# Reading an antibody interface on PurS

An isoleucine in a loop of the target sat among several light-chain side chains of the starting antibody, making it the landmark of this site. The target was PurS, a subunit of phosphoribosylformylglycinamidine synthase, from Armatimonadota. All structures and binding effects here were computed rather than measured, and they may be mistaken.

Target sequence: MARVKVTVTLKPALLDSQGKVVQSALTQLGYEGVDGVRIGKYVELTVPDSENIDAQVKEMCEKLLSNPVIEDYQFEVIR

Starting antibody Fv: VH: EVQLQESGPGLVKPSETLSLTCTVSGDPGSKFRLNWIRQPPGRALEWMGYINYLGFTSYSLSLRSRITISRDTSKNQYSLRLSSVTAADTAMYYCALDNLGDEIKSYWGQGTTVTVSS VL: DIVLTQSPSSLSASVGDRVTITCRASESVSDEGIDLLHWFQQKPGKAPKLLIYLNTFLQSGVPSRFSGSGSGTDFTLTISSLQPEDFATYYCQQVDRLSYTFGQGTKLEIK

In silico complex, binder last:
């Protein structure tokens, strides 16, 4: 079995409304110069270890874990 | 610069399989979807399905039982097969590529007309 | 399947007019606060051309008289000052991770 850690974020050019809310809140708490806050999704999976695990994870991301039109994903496979 | 060109027979008999090829030149980028879209004469555009850069396919519900989209990675070519055609499948057929980079871009072939007739 | 209904189906207008075309989705087309809706222009005998992506982003090379607005289920394409070259049929398109849908189109004729 292998563990897969997936991170999904909006593409850089798109407005991250949740990030803007967090940035405003940090400024109100007194943290100056905070910029570019991005909020994403984090998904962990345990899957059978195989030689095609990278292709399977990419397919999961393309089908369900992300929307590739608006999001980028990265993942790490830990064996 | 990405360019797309559709090719295939312009006439198909009823009950047979419509088969078209889309040839892609230029670099489509690392992430993209290659779509097939058709337009019956004087009618609206209809999305049929796509195949992405990983070979994953997705099809419209209305065509799912009759459609296959495939790719030949060695030739940068993409194929559409639509089985059991009727006159309702007469249309202009386009291939179109969505580049899914930071800025969304859409590239279209000029289209090819397919007539389903005896 | 998400159904997109455009209004009106056709219209005529004069050069210089402000034109609006609406697109209504049968269910929300928003994901992560982003509206997954594109606008295309199609001139007779030509392939469609992307004008606006994700509701509000103007494609490179498209004149600034074109704009998109709305959210969720109700969207509008606006041409602020109609030009002779804007004669075309306009389509909205929703894009999802697994399926796309086009509206039925709006034919714009210029007097």
């Amino acid at each position: 079995m292998a563990r897969v850690k997936v991170t999904v974020t909006l593409k850089p050019a798109l407005l991250d409304s949740q990030g803007k809310v967090v940035q405003s809140a940090l400024t109100q708490l007194g943290y100056e110069g905070v910029d570019g806050v991005r909020i994403g999704k984090y998904v962990e999976l345990t899957v059978p270890d195989s030689e095609n695990i990278d292709a399977q994870v990419k397919e999961m991301c393309e089908k369900l874990l992300s929307n590739p039109v608006i999001e980028d994903y990265q993942f790490e496979v830990i064996r | 610069e990405v360019q797309l060109q559709e090719s295939g027979p312009g006439l198909v008999k009823p009950s047979e399989t419509l088969s078209l090829t889309c040839t892609v030149s230029g670099d489509p980028g690392s992430k993209f979807r290659l779509n097939w879209i058709r337009q019956p004469p004087g009618r609206a555009l209809e999305w049929m399905g796509y195949i992405n850069y990983l070979g994953f396919t997705s099809y419209s519900l209305s065509l799912r039982s009759r459609i296959t989209i495939s790719r030949d990675t060695s030739k940068n070519q993409y194929s559409l097969r639509l089985s059991s055609v009727t006159a309702a499948d007469t249309a202009m057929y386009y291939c179109a590529l969505d580049n899914l980079g930071d800025e969304i871009k859409s590239y279209w072939g000029q289209g090819t007309t397919v007539t389903v007739s005896s | 399947d998400i159904v997109l209904t455009q209004s009106p189906s056709s219209l005529s207008a004069s050069v210089g007019d402000r034109v609006t075309i609406t697109c209504r989705a049968s269910e929300s087309v928003s994901d992560e606060g982003i509206d997954l809706l594109h606008w295309f222009q199609q001139k007779p005998g030509k392939a469609p051309k992307l004008l606006i992506y994700l509701n509000t982003f103007l494609q490179s090379g498209v004149p600034s008289r074109f704009s998109g607005s709305g959210s969720g289920t109700d969207f509008t394409l606006t041409i602020s000052s109609l030009q002779p070259e804007d004669f075309a049929t306009y389509y909205c398109q929703q894009v999802d991770r697994l399926s796309y849908t086009f509206g039925q189109g709006t034919k714009l004729e210029i007097k």

Numbering runs sequentially along each chain. Antibody residues are marked heavy or light, and all others belong to the target.

The isoleucine, I70, formed a nonpolar patch with V69 and L14, covered mainly by the light chain. Heavy CDR-H2 faced a charged helix bearing K58, E59, E62 and K63, while CDR-H3 reached K11 and P68. Each candidate was built on the running best, initially the starting antibody, and compared with it.

## The helix and the I70 loop

Heavy F56M/light D31S left the ranking about level, so the starting antibody stayed. Heavy F56 had rested against K63, and the flexible methionine also reached E59 and E62. In CDR-L1, serine gave up the hydrogen bond to N67 and most of the contact with I70, but removed a negative charge near E71. These effects may have cancelled.

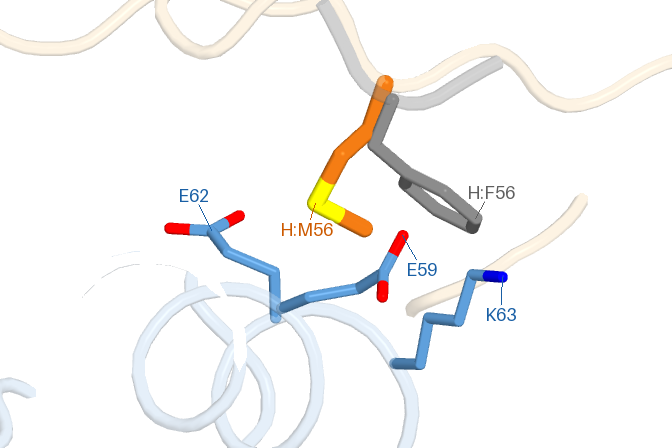
Heavy F56M beside E59, E62 and K63, with the old side chain in gray, the new one in orange and target residues in blue. Dashes in these pictures mark polar contacts in a single prediction; the text goes by what most predictions agree on, which may be fewer bonds.

Heavy Y53G/light L36F brought a large predicted loss and was dropped. Heavy Y53 had hydrogen-bonded to E62 and Y73, and light L36 had leaned on I70. The candidate could not be placed reliably on the target, so its contacts were unknown. Removing the tyrosine's hydrogen bonds or crowding I70 with a ring could each have been responsible.

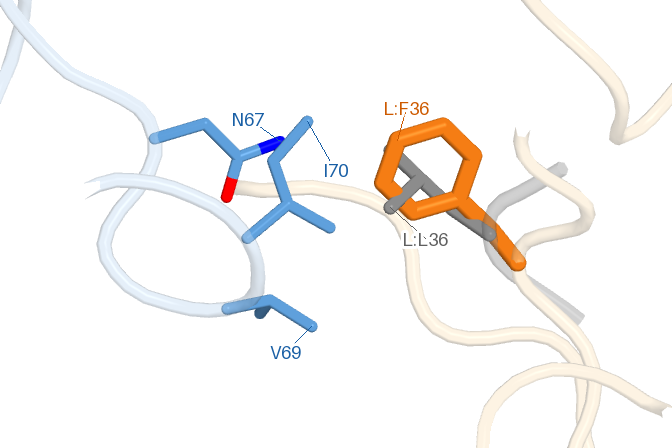
Light L36F with target N67, V69 and I70.

Heavy K31F/D102W ranked far lower and was also set aside. Heavy K31, in CDR-H1, had only grazed Y73, while heavy D102, in CDR-H3, lay near the like-charged D72. Removing that repulsion might have helped, but no dependable complex emerged. Large aromatics may have fitted this polar edge poorly.

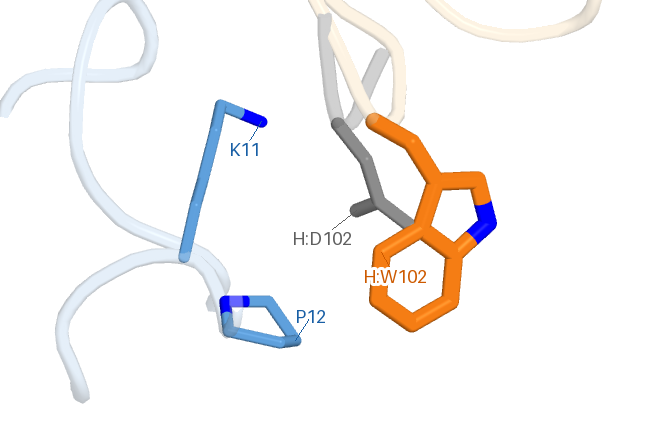
Heavy D102W with target K11 and P12.

Heavy L54G/F56A with light E32G underperformed in silico and was not kept. The shortened heavy residues surrendered their packing against K58 and K63, and light G32 merely brushed L10. Hydrogen bonds to Y73, N67 and the S66 backbone also disappeared. Those losses probably outweighed both the removal of a charge near E71 and a new salt bridge from heavy K31 to D72.

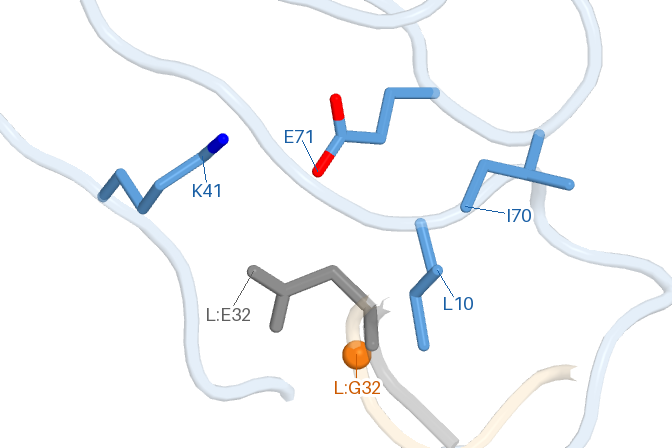
Light E32G with target L10, K41, I70 and E71.

Heavy G101Y with light E32K/L98I made no clear predicted difference, leaving the running best unchanged. Light K32 replaced repulsion from E71 with a salt bridge and lay against I70, but it also approached the positive K41. Light I98 lost most of the leucine's contact with K63, and heavy Y101 touched K11 as faintly as glycine had. With opposite target charges nearby, reversing the charge may simply have exchanged one conflict for another.

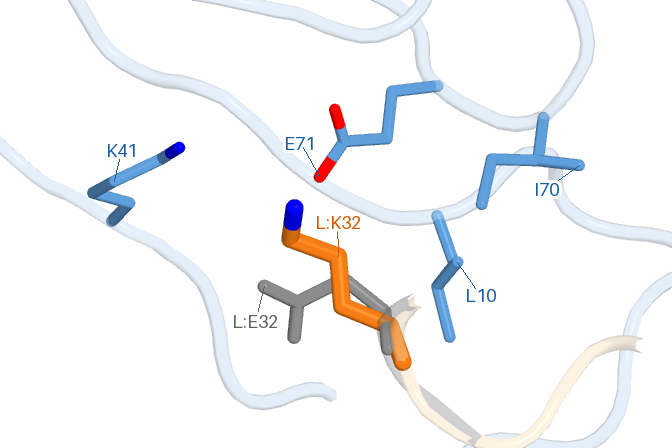
Light E32K with target L10, K41, I70 and E71.

Heavy F56I/light G33N produced a predicted gain and became the running best. Heavy I56 spread across E59, E62 and K63, whose side chains offer nonpolar carbon beneath their charged tips. Light N33 formed a hydrogen bond to S17, where glycine had made no lasting contact, and light E32 settled against L10 and I70. Methionine had reached the same helix residues without a net gain, so the new hydrogen bond was a plausible contributor, though neither mutation was tested alone.

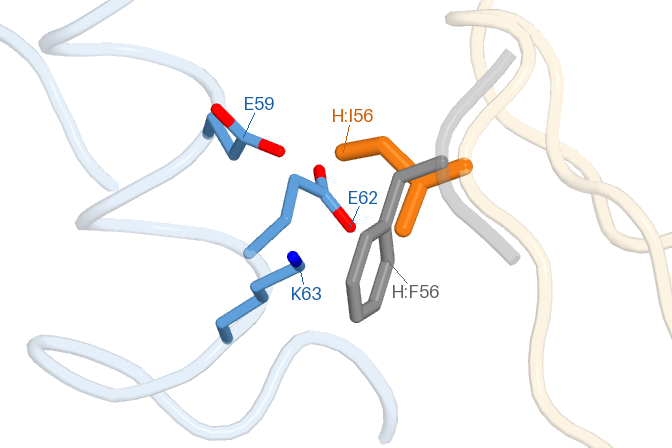
Heavy F56I with target E59, E62 and K63.

Heavy I56L/L100T with light D31Q ranked lower and was discarded. Heavy L56 no longer reached K63. In CDR-H3, heavy T100 preserved the backbone hydrogen bond to K11 but lost the leucine's packing on P68. Light Q31 retained the aspartate's contacts with N67 and I70, so the thinner heavy-chain packing seemed the likelier cause, along with a lost hydrogen bond from light R97 to the S66 backbone.

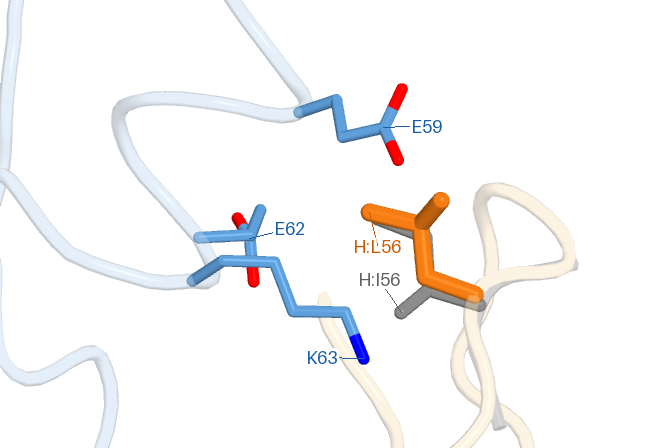
Heavy I56L with target E59, E62 and K63.

## Around K58 and L14

With heavy L54R/light L54W, the predicted loss was large, and neither mutation was retained. The heavy leucine had lain against K58 and E62, and the light leucine, in CDR-L2, against L14 and I70. The modelled complex was too uncertain to yield new contacts. Arginine may have been repelled by K58, or tryptophan may have been too bulky for the nonpolar patch.

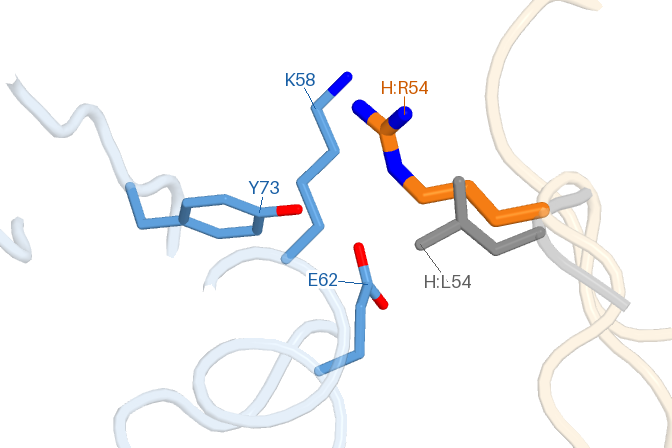
Heavy L54R with target K58, E62 and Y73.

Heavy L54F/light Y100F underperformed the running best in silico and went no further. The heavy-chain ring kept contact with K58 but traded E62 for A55 and E59. Light position 100, in CDR-L3, had no steady target contact with either side chain. Elsewhere, heavy L100 left P68 and light R97 lost its bond to S66, suggesting that the pose had shifted at some cost.

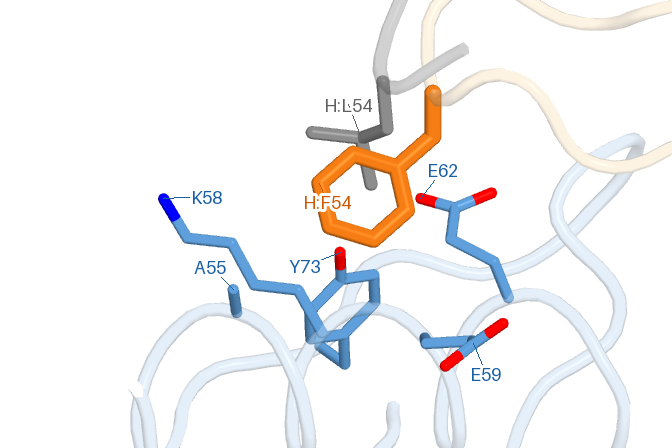
Heavy L54F with target A55, K58, E59, E62 and Y73.

Heavy Y53L/light F57W gave a predicted loss and was rejected. Leucine could not reproduce the tyrosine's hydrogen bonds to E62 and Y73 and fell out of steady contact. Light W57 covered L14 as phenylalanine had, finding no new partner. The missing polar contacts offered the simplest explanation, although new like-charge approaches to K11 and K41 may have contributed.

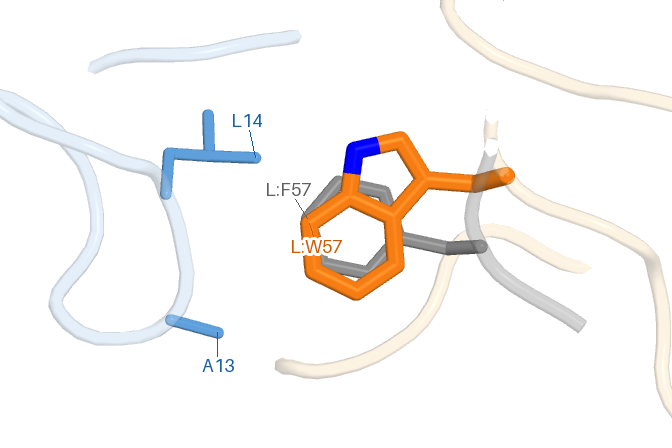
Light F57W with target A13 and L14.

## The charged residues and the central loops

Heavy L54D with light D31Q/D96Q ranked higher and took over as the running best. Heavy D54 replaced nonpolar packing with a salt bridge to K58. Light Q31 stayed on I70 and moved its hydrogen bond from N67 to E71, while light Q96 came within faint reach of N67. Around E62, heavy Y53 withdrew, heavy R33 formed a salt bridge and heavy Y50 added a hydrogen bond. Light D31Q had also appeared in a lower-ranked candidate, so charge pairing along the helix was an attractive explanation, but it was not isolated.

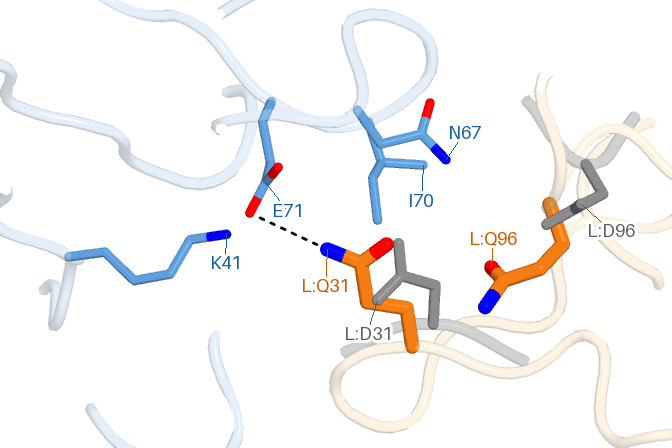
Light D31Q/D96Q with target K41, N67, I70 and E71.

Heavy R33Y/I56Y/G101E underperformed by a wide margin in silico and was abandoned. Heavy Y33 hydrogen-bonded to E62 and touched P68, but the salt bridge was gone, as were the contacts of heavy Y50 with E62. Heavy Y56 exchanged K58 for K63, and heavy E101 still only skimmed K11 despite their opposite charges. Disruption around E62 probably mattered most.

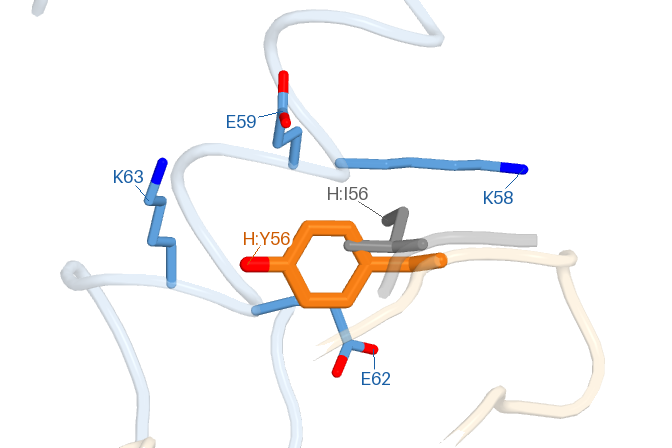
Heavy I56Y with target K58, E59, E62 and K63.

Heavy L100P with light L54S/L98M ranked far below the running best, which was kept. Proline rested against K11 but lost the leucine's backbone hydrogen bond to it, along with the packing on P68 and V69. Light S54 fell away from L14 and I70, whereas light M98 maintained contact with K63. The salt bridge from heavy R33 to E62 also broke. Uncovering the nonpolar patch from both chains was a likely cause.

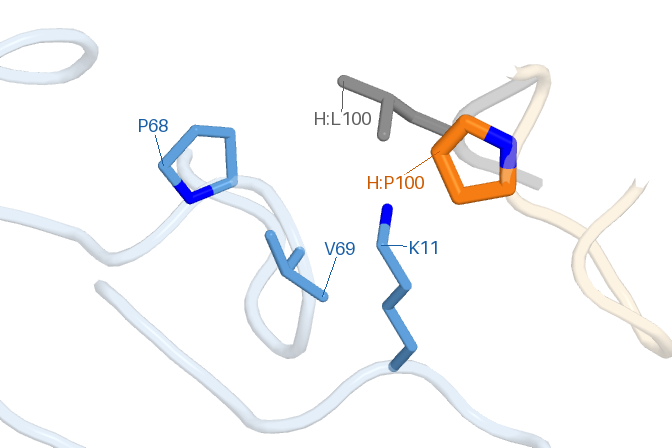
Heavy L100P with target K11, P68 and V69.

Light E32D/Y100L outperformed the running best in silico and replaced it. The shorter light D32 remained near the like-charged E71, and light L100 lost the tyrosine's faint touch on V69. Light V95 gained a backbone hydrogen bond to N67, perhaps because CDR-L3 had settled differently. The mutated residues' own contacts did not explain the gain.

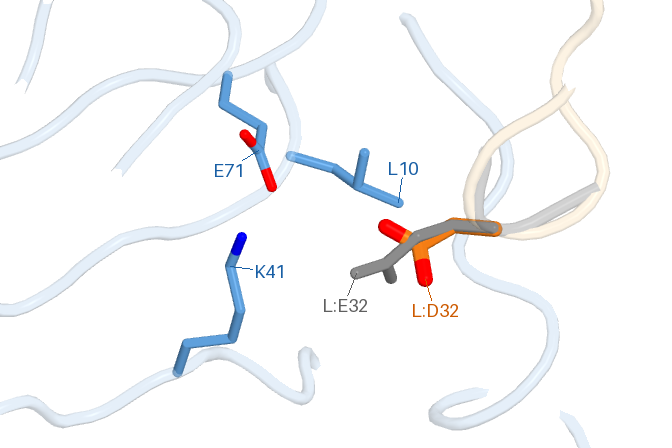
Light E32D with target L10, K41 and E71.

Light F57K/Q96D ranked about the same and was not adopted. Lysine retained little of the phenylalanine's contact with L14, and restoring aspartate at light 96 removed a backbone hydrogen bond to N67. Neither contact appeared essential in this setting.

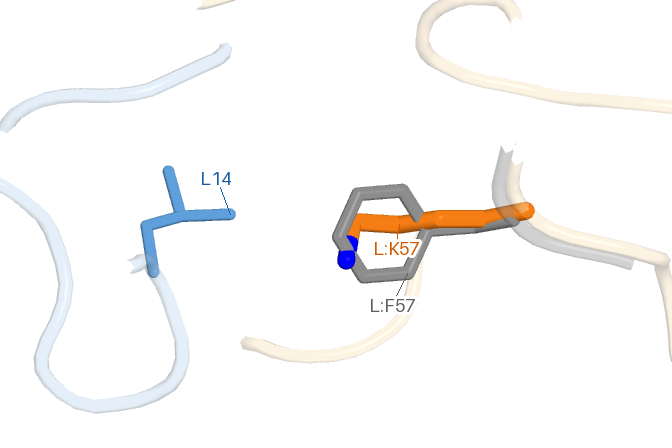
Light F57K with target L14.

## The interface as a whole

The best design carried heavy L54D/F56I and light D31Q/E32D/G33N/D96Q/Y100L. It ranked far higher than the starting antibody, and its interface was predicted with confidence.

Final antibody Fv: VH: EVQLQESGPGLVKPSETLSLTCTVSGDPGSKFRLNWIRQPPGRALEWMGYINYDGITSYSLSLRSRITISRDTSKNQYSLRLSSVTAADTAMYYCALDNLGDEIKSYWGQGTTVTVSS VL: DIVLTQSPSSLSASVGDRVTITCRASESVSQDNIDLLHWFQQKPGKAPKLLIYLNTFLQSGVPSRFSGSGSGTDFTLTISSLQPEDFATYYCQQVQRLSLTFGQGTKLEIK

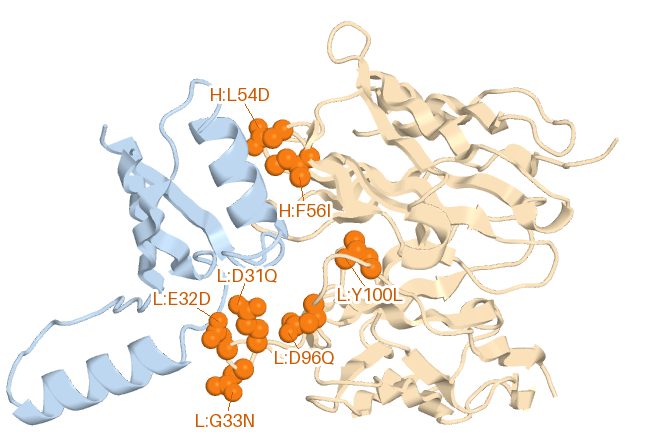
The whole final complex, with the target in pale blue, the antibody in pale orange and side chains that differ from the start as orange spheres.

Along the helix, the predictions favored complementary charges: heavy D54 for K58, and heavy R33 for E62, supported by hydrogen bonds from heavy Y50 and N52. Isoleucine at heavy 56 suited the neighboring helix surface. Heavy Y53 looked worth keeping, since both replacements came in lower-ranked candidates, although it was not among the final contacts.

Over L14, P68, V69 and I70, they favored medium-sized aliphatic side chains: heavy L100 and light I34, L36, L54 and V95. At the rim, they favored neutral amides, with light N33 meeting S17 and light Q31 meeting E71, while heavy K31 paired with D72. Light 32 gave no simple charge rule.

Because mutations always came in groups, these preferences remain inferences. The predictions argued against shrinking or enlarging the leucines over the nonpolar patch, putting a positive charge opposite K58, and dismantling the polar contacts around E62.